# Nanobody mutations against a bacterial DUF488 domain-containing protein

Target, a bacterial DUF488 domain-containing protein: MRIYTIGFSKKSAEQFFGLLQNNNVTKLIDVRLNTQSQLSGFAKGRDLAYFLKKICNIEYKHFPELAPSKELLNDYRKKFITWEEYVIIYNSLISKRNKLQSFQVEHFVNACLLCSEATPEQCHRRLAAEFLAEFDSRLEIIHL

Starting nanobody (both chains numbered sequentially): EVQLVESGGGLVQAGGSLRLSCVASGITLEDHTLAWYRQPPGNERDWVATIDGPYTAYADSVKGRFTVSRDNAKNTLYLQMNSLEPEDTATYYCWDYNDRIWGQGTLVTVSS

A model of the two together, with the target as the first chain:
């Protein structure tokens, strides 16, 4: 059983959609707080949903329950907190969200979590995947 | 009115221990993200440790020597500092992330 993560920064559209197709991803789950304000044109939420359907036949869903809060995101971007502080605050935040109690881990199988960062090391998509994997040890996390 | 008041600072010899306290009034700290920072003389304020529910994290310089904890019944944040070194000399501040409030600071001086 696999869950994937991907970021769109420093990827061409060909690279981005190719990775999703080559790994048989069935659903892209967008965990960004804001899906409409980014520099990459293909990653705008409504346009991304259209491209995923037409290019890959992949479902798109925005899932803000795994996004950071606005305050947390802003504090990290402004360097008021370190990545280590971000990790603690983010993990505590998502552990308290009631909507994550109503979703089944099976809904994330063969899904890919999306955020903007090029790599997963300092990105909440990795933390989100690790959180979900705690509910089922059979989930293998693959960072694309 | 929300206030954070640190105490427990003082002069200690290298290798010694201190426990700092930060008592809150006007709010309950239980669900808050709380941190300790320190400002060495003539330097910028540095992160020391953060606690939020069961989660803790520490700056590399204090790992294994310092422990952050809380007592919800006393509405108090603690920092246990062991194996103190002269480099730990600083004014120590508590920080409530949720309310964006600093305490007044408590001075720790570690002498050889």

All structures and binding effects were predicted by computation, and none was measured in an experiment.

## Round 1

Arg100→Gly removed a side chain in the binder's CDR3 that formed a salt bridge with target Asp75. The calculation strongly disfavored it. No reliable binding pose emerged, suggesting that this charge pair helped anchor the nanobody.

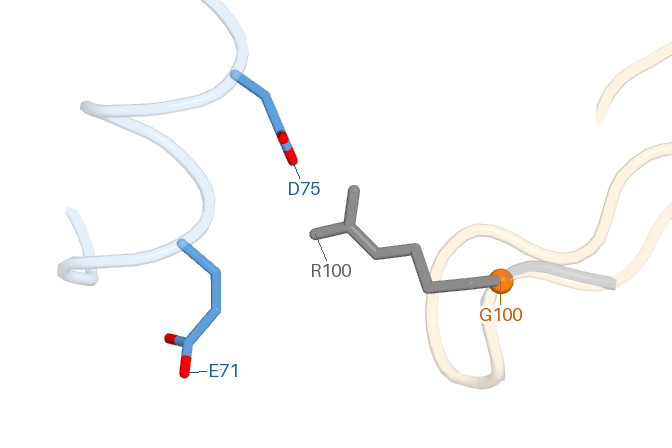
Arg100→Gly overlaid on the parent's pose near target Glu71 and Asp75, with the old side chain gray, the new orange and the target's residues blue. Here and below, any dashes link polar atoms that lie close in one sampled model; the description keeps to bonds found in a majority of the models.

## Round 2

Ala57→Gly deleted a CDR2 methyl group that rested against target Ile88. The variant was predicted to bind better and became the parent.

Gly57 only grazed Ile88, while binder Thr50 now packed against it. Binder Tyr55 exchanged its contact with Ile88 for one with target Ser95, and binder Asp31 lost a backbone hydrogen bond to target Lys96. Removing the methyl may have let CDR2 settle more comfortably against the helix.

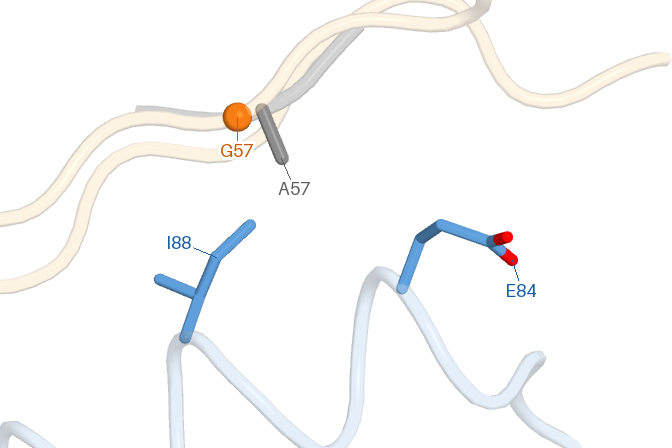
Ala57→Gly beside target Glu84 and Ile88.

## Round 3

Arg100→Tyr replaced the binder's salt-bridge partner for target Asp75 with a neutral aromatic residue. Predicted binding was far worse, and the complex could not be modelled with confidence. Tyrosine can donate a hydrogen bond, but it lacks the positive charge that probably mattered here.

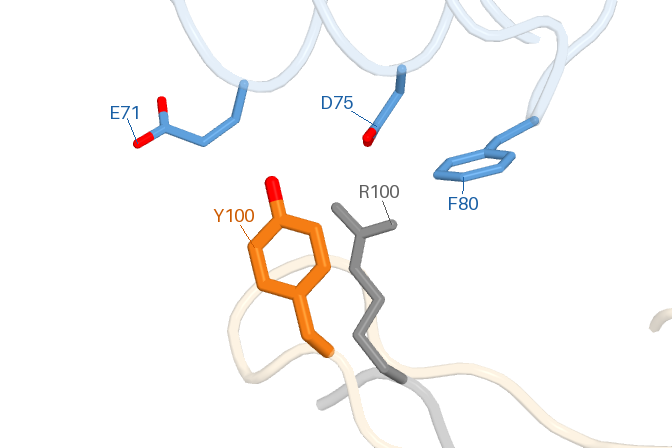
Arg100→Tyr with target Glu71, Asp75 and Phe80.

## Round 4

Asp31→Thr in CDR1 was combined with Asp52→Asn and Tyr55→His in CDR2. Asp31 had only brushed target Lys96, whereas Asp52 formed a salt bridge with it and both hydrogen-bonded to and packed against target Ser92. Tyr55 lay against target Asn91, Ser92 and Ser95. The combination was heavily disfavored by the calculation.

Thr31 gained a backbone hydrogen bond to Lys96. Asn52 lost the hydrogen bond to Ser92 and made only a neutral one to Lys96, while His55 no longer reached Ser95. The lost charge and smaller ring were plausible causes, but their effects could not be separated.

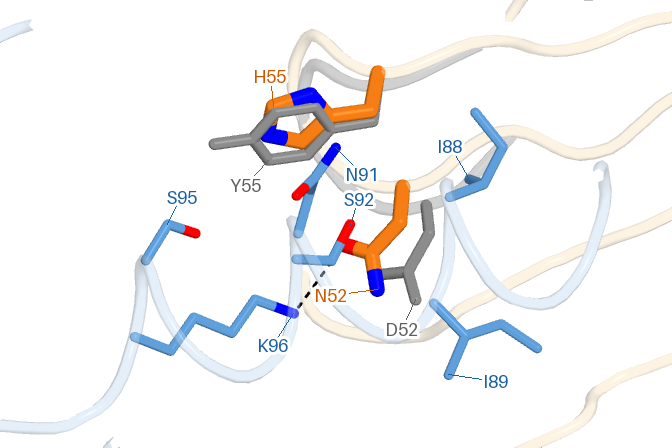
Asp52→Asn and Tyr55→His with target residues including Asn91, Ser92, Ser95 and Lys96.

## Round 5

Gly53→Asp and Thr56→Asp in CDR2 accompanied Asp99→Ser in CDR3. Of the old residues, Thr56 grazed target Ile88 and the other two made no persistent contact. The calculation favored the set, which was carried forward.

Asp53 formed backbone hydrogen bonds with target Ser92 and Lys96, and binder Asp52 added one with Ser92, although binder Tyr55 lost its contact with target Ser95. Asp56 remained marginal and Ser99 stayed clear of the target. The richer hydrogen-bond network may explain the gain, though no single mutation could be credited.

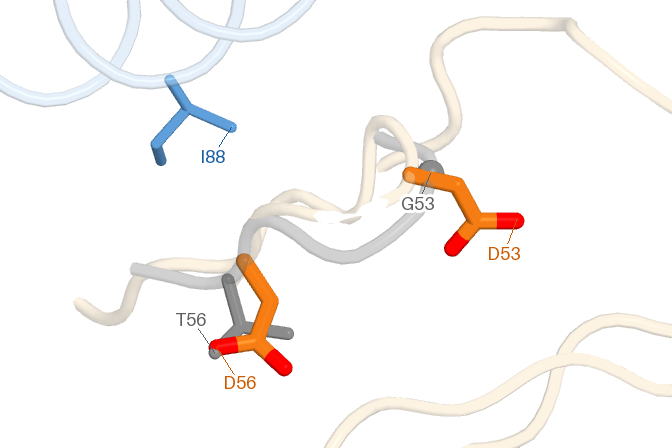
Gly53→Asp and Thr56→Asp with target Ile88.

## Round 6

Thr28→Ile altered a CDR1 residue with no lasting target contact. Predicted binding was essentially unchanged, and the parent was retained. Ile28 also stayed off the target, so its added hydrophobic surface apparently had nothing to pack against.

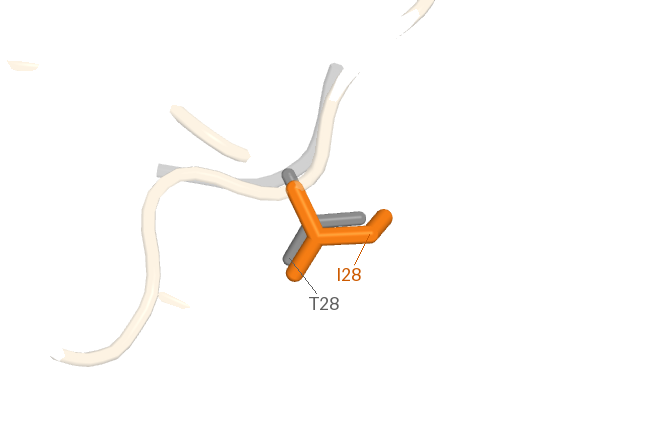
Thr28→Ile, with no target residue near enough to draw.

## Round 7

Thr33→Ala shortened a CDR1 side chain that packed against target Ile89. This variant was predicted to bind better and replaced the parent.

Ala33 made only glancing contact with Ile89. Binder Tyr97 gave up its hydrogen bond and packing with target Asp75 and instead hydrogen-bonded to target Glu85. The smaller residue may have made room for this tyrosine to adopt a better position.

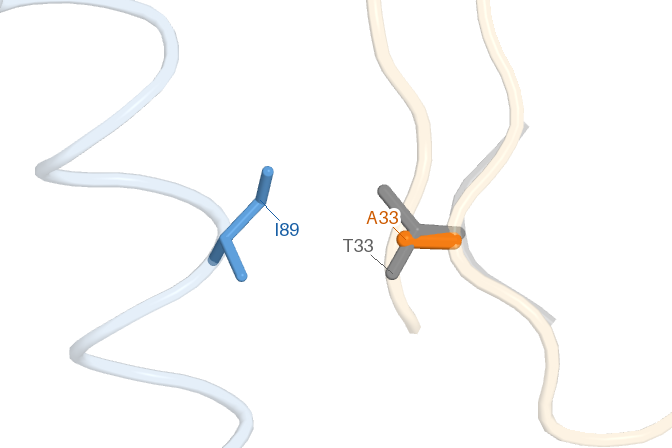
Thr33→Ala beside target Ile89.

## Round 8

Tyr55→Lys, Tyr97→Phe and Arg100→Gln were introduced together. Tyr55 had packed against target Asn91 and Ser92, Tyr97 had bonded to target Glu85 while resting on Ile89, and Arg100 had paired with target Asp75. The variant was predicted to bind much worse and had no dependable pose. An aromatic ring, a hydroxyl and the charge facing Asp75 disappeared at once, and any of these losses could have contributed.

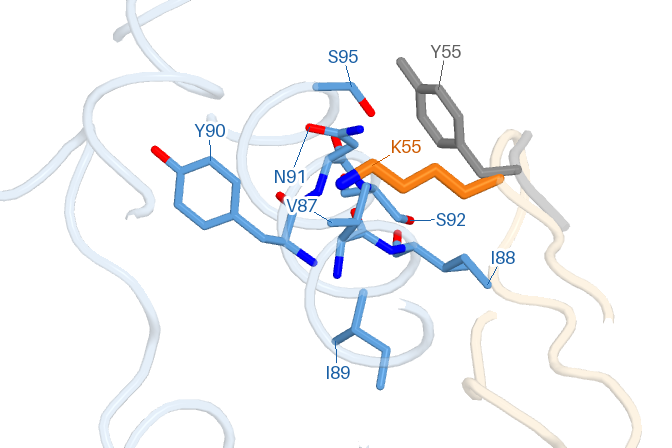
Tyr55→Lys overlaid on the parent's pose, with target residues including Ile88, Asn91, Ser92 and Ser95.

## Round 9

Asp53→Trp, Gly57→Ile and Tyr97→Asn changed, respectively, a residue with backbone hydrogen bonds to target Ser92 and Lys96, one skimming target Ile88, and one bridging target Glu85 and Ile89. The calculation disfavored them by a wide margin and left the pose uncertain. Added bulk may have crowded CDR2, and asparagine was probably too short to stand in for tyrosine.

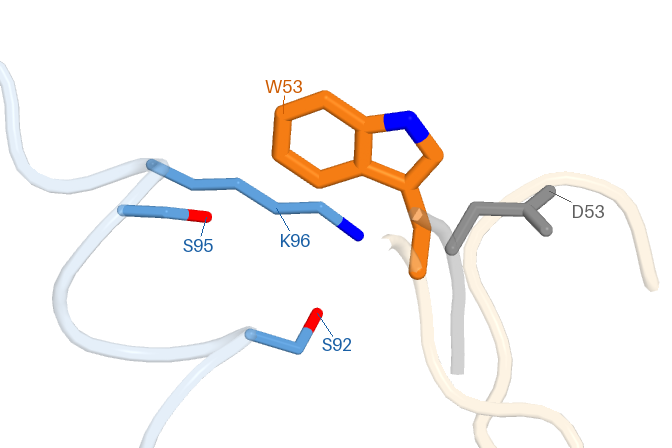
Asp53→Trp overlaid on the parent's pose near target Ser92, Ser95 and Lys96.

## Round 10

Tyr55→Trp enlarged the CDR2 ring lying against target Asn91 and Ser92. Binding was predicted to be far worse. Trp55 packed against the same two residues, so the contacts did not explain the drop.

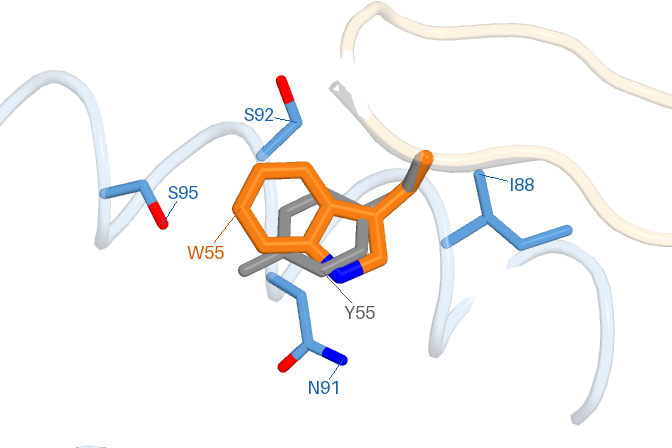
Tyr55→Trp with target Ile88, Asn91, Ser92 and Ser95.

## Round 11

Pro54→Asp, Gly57→Met and Tyr97→Lys were tested as a set. Pro54 and Gly57 had lightly touched target Ser95 and Ile88, respectively, and Tyr97 had engaged target Glu85 and Ile89. The set was strongly disfavored by the calculation, which found no convincing pose. Lysine could in principle pair with Glu85, but that may not have offset the lost ring, the lost proline rigidity or the bulk at position 57.

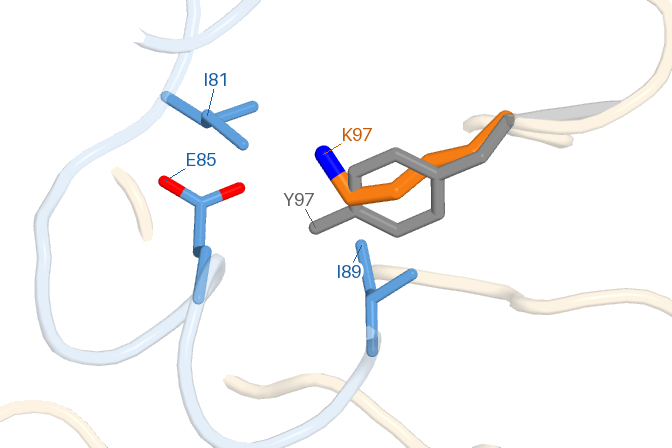
Tyr97→Lys overlaid on the parent's pose near target Ile81, Glu85 and Ile89.

## Round 12

Asp52→Glu lengthened by one methylene the binder residue that hydrogen-bonded to target Ser92 and formed a salt bridge with target Lys96. The variant was predicted to bind far worse.

Glu52 kept the salt bridge and the packing against Ser92 but lost both hydrogen bonds to that serine. Charge alone therefore seemed insufficient, and aspartate's shorter reach probably suited the site.

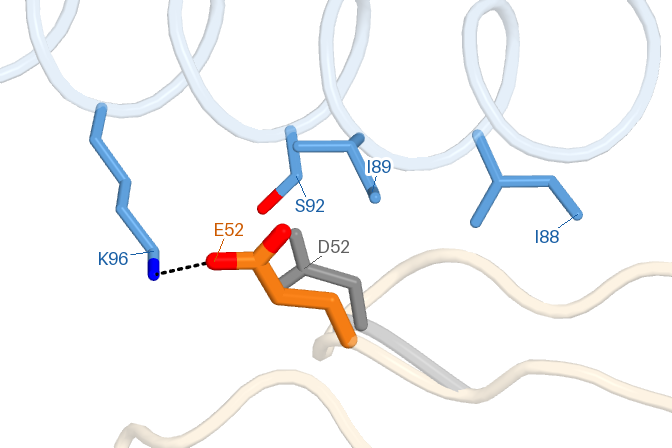
Asp52→Glu with target Ile88, Ile89, Ser92 and Lys96.

## Round 13

Arg100→Tyr was tried again, now in the parent carrying the round 5 and 7 mutations, where Arg100 still paired with target Asp75. The calculation again disfavored it sharply. This time Tyr100 hydrogen-bonded to Asp75 and packed against it, but the pose shifted. Neutral contacts appeared to be a poor substitute for the salt bridge.

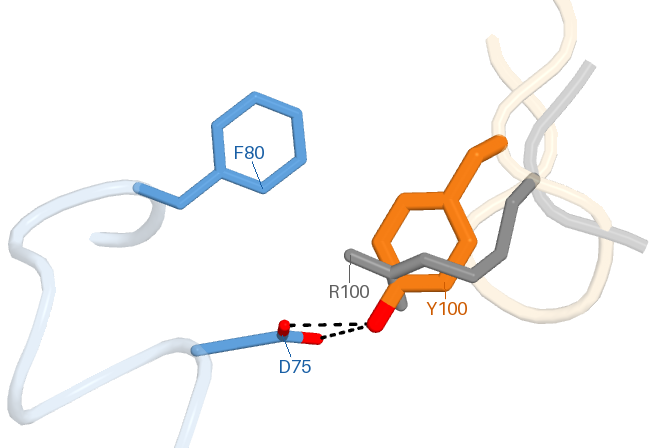
Arg100→Tyr with target Asp75 and Phe80.

## Round 14

Gly57→Thr, Tyr97→Gly and Arg100→Tyr altered the binder's slight contact with target Ile88, its contacts with target Glu85 and Ile89, and its salt bridge to target Asp75. Predicted binding was much worse, with no trustworthy pose. Arg100→Tyr had been very damaging alone in this parent, so the effect of the other two mutations remained unknown.

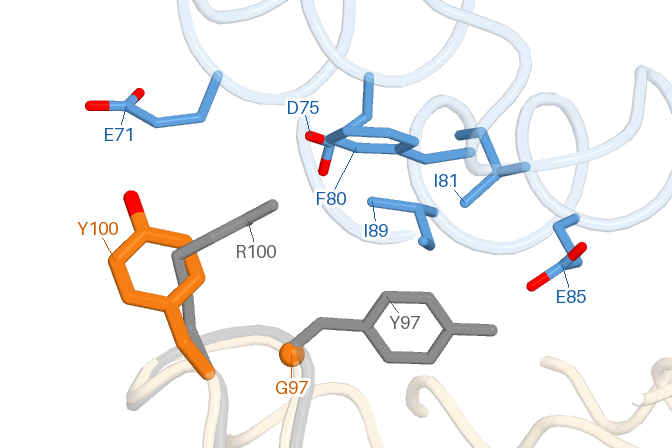
Tyr97→Gly and Arg100→Tyr overlaid on the parent's pose, with target residues including Asp75, Glu85 and Ile89.

## Round 15

Gly57→Ala restored the starting residue where glycine only skimmed target Ile88. The reversion was predicted to bind far worse.

Ala57 packed against Ile88 again, but binder framework residue Trp47 lost its own contact with that isoleucine. In agreement with round 2, even a methyl group seemed to obstruct better packing by neighboring residues.

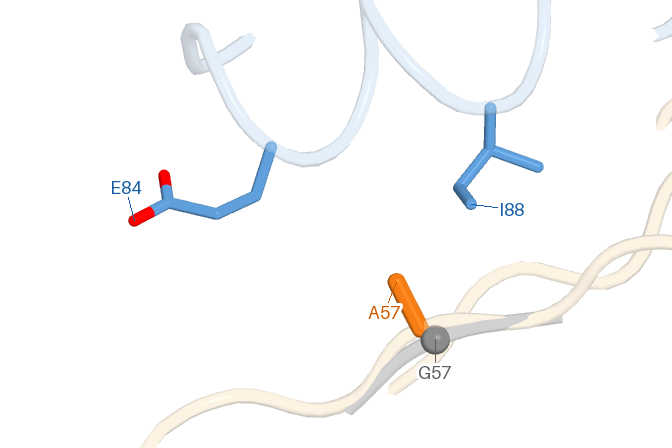
Gly57→Ala beside target Glu84 and Ile88.

## Round 16

Ala33→Ile, Asp53→Gly and Tyr97→Leu were combined. Ala33 had brushed target Ile89, Asp53 had made backbone hydrogen bonds to target Ser92 and Lys96, and Tyr97 had contacted target Glu85 and Ile89. The calculation strongly disfavored the variant and could not place it reliably. Isoleucine may have crowded Ile89, leucine could not hydrogen-bond to Glu85, and glycine may have loosened CDR2, but none was tested alone.

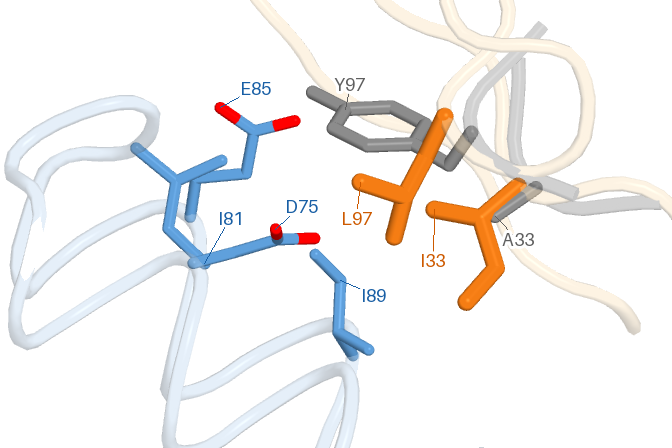
Ala33→Ile and Tyr97→Leu with target Asp75, Ile81, Glu85 and Ile89.

## Round 17

Tyr55→Leu placed an aliphatic side chain where the binder's ring met target Asn91 and Ser92. Much worse binding was predicted. Like tryptophan, leucine retained both contacts, leaving the loss unexplained. Tyrosine's particular shape or hydroxyl may have suited this polar patch.

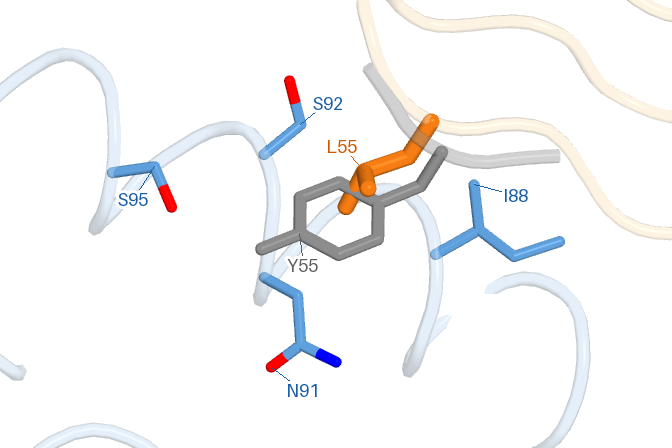
Tyr55→Leu with target Ile88, Asn91, Ser92 and Ser95.

## Round 18

Arg100→Leu put a hydrophobic residue in place of the binder arginine paired with target Asp75. It was heavily disfavored by the calculation, and no credible pose resulted. Like every other replacement tried here, leucine lacked a positive charge, which was the likely cause.

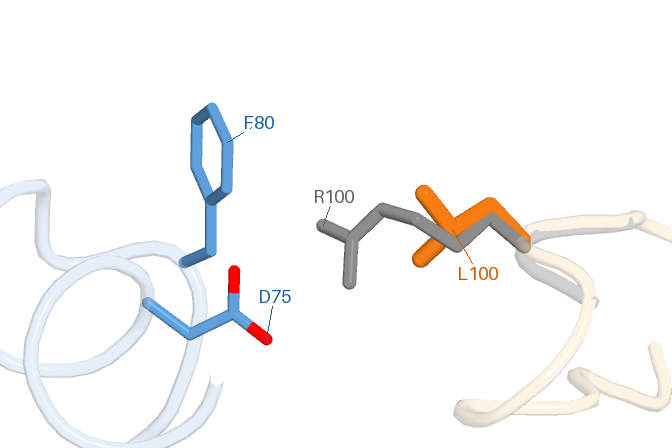
Arg100→Leu overlaid on the parent's pose near target Asp75 and Phe80.

## Best design and target preferences

The best design was the round 7 variant, carrying Thr33→Ala, Gly53→Asp, Thr56→Asp, Ala57→Gly and Asp99→Ser. It was predicted to bind far better than the starting nanobody, with a confidently modelled interface.

Final sequence: EVQLVESGGGLVQAGGSLRLSCVASGITLEDHALAWYRQPPGNERDWVATIDDPYDGYADSVKGRFTVSRDNAKNTLYLQMNSLEPEDTATYYCWDYNSRIWGQGTLVTVSS

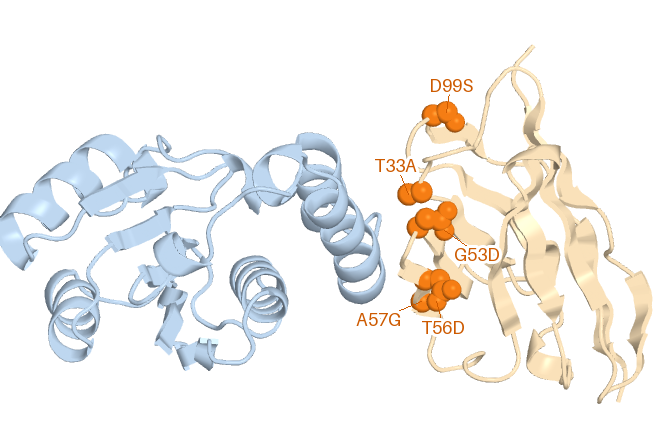
The final complex, with the target pale blue, the binder pale orange and the side chains that differ from the start as orange spheres.

The predictions favored a binder with opposite charges at the two ends of a largely helical site: Arg100 facing target Asp75, and the short Asp52 facing target Lys96 and Ser92. Binder Asp53, acquired with two other mutations, added backbone hydrogen bonds to the latter pair. Between the ends, binder Tyr37 and Tyr97 hydrogen-bonded to target Glu85, binder Trp47 and Thr50 covered target Ile88, and Tyr97 covered target Ile89. Tyrosine was preferred at binder position 55, against target Asn91 and Ser92. Small residues, Ala33 and Gly57, were favored beside the two isoleucines, apparently leaving room for their neighbors.

The predictions argued against neutral residues at binder position 100, a longer acid at 52, tryptophan or leucine at 55, and added bulk at 57. Replacing Tyr97 also looked risky, although it was only ever changed alongside other residues.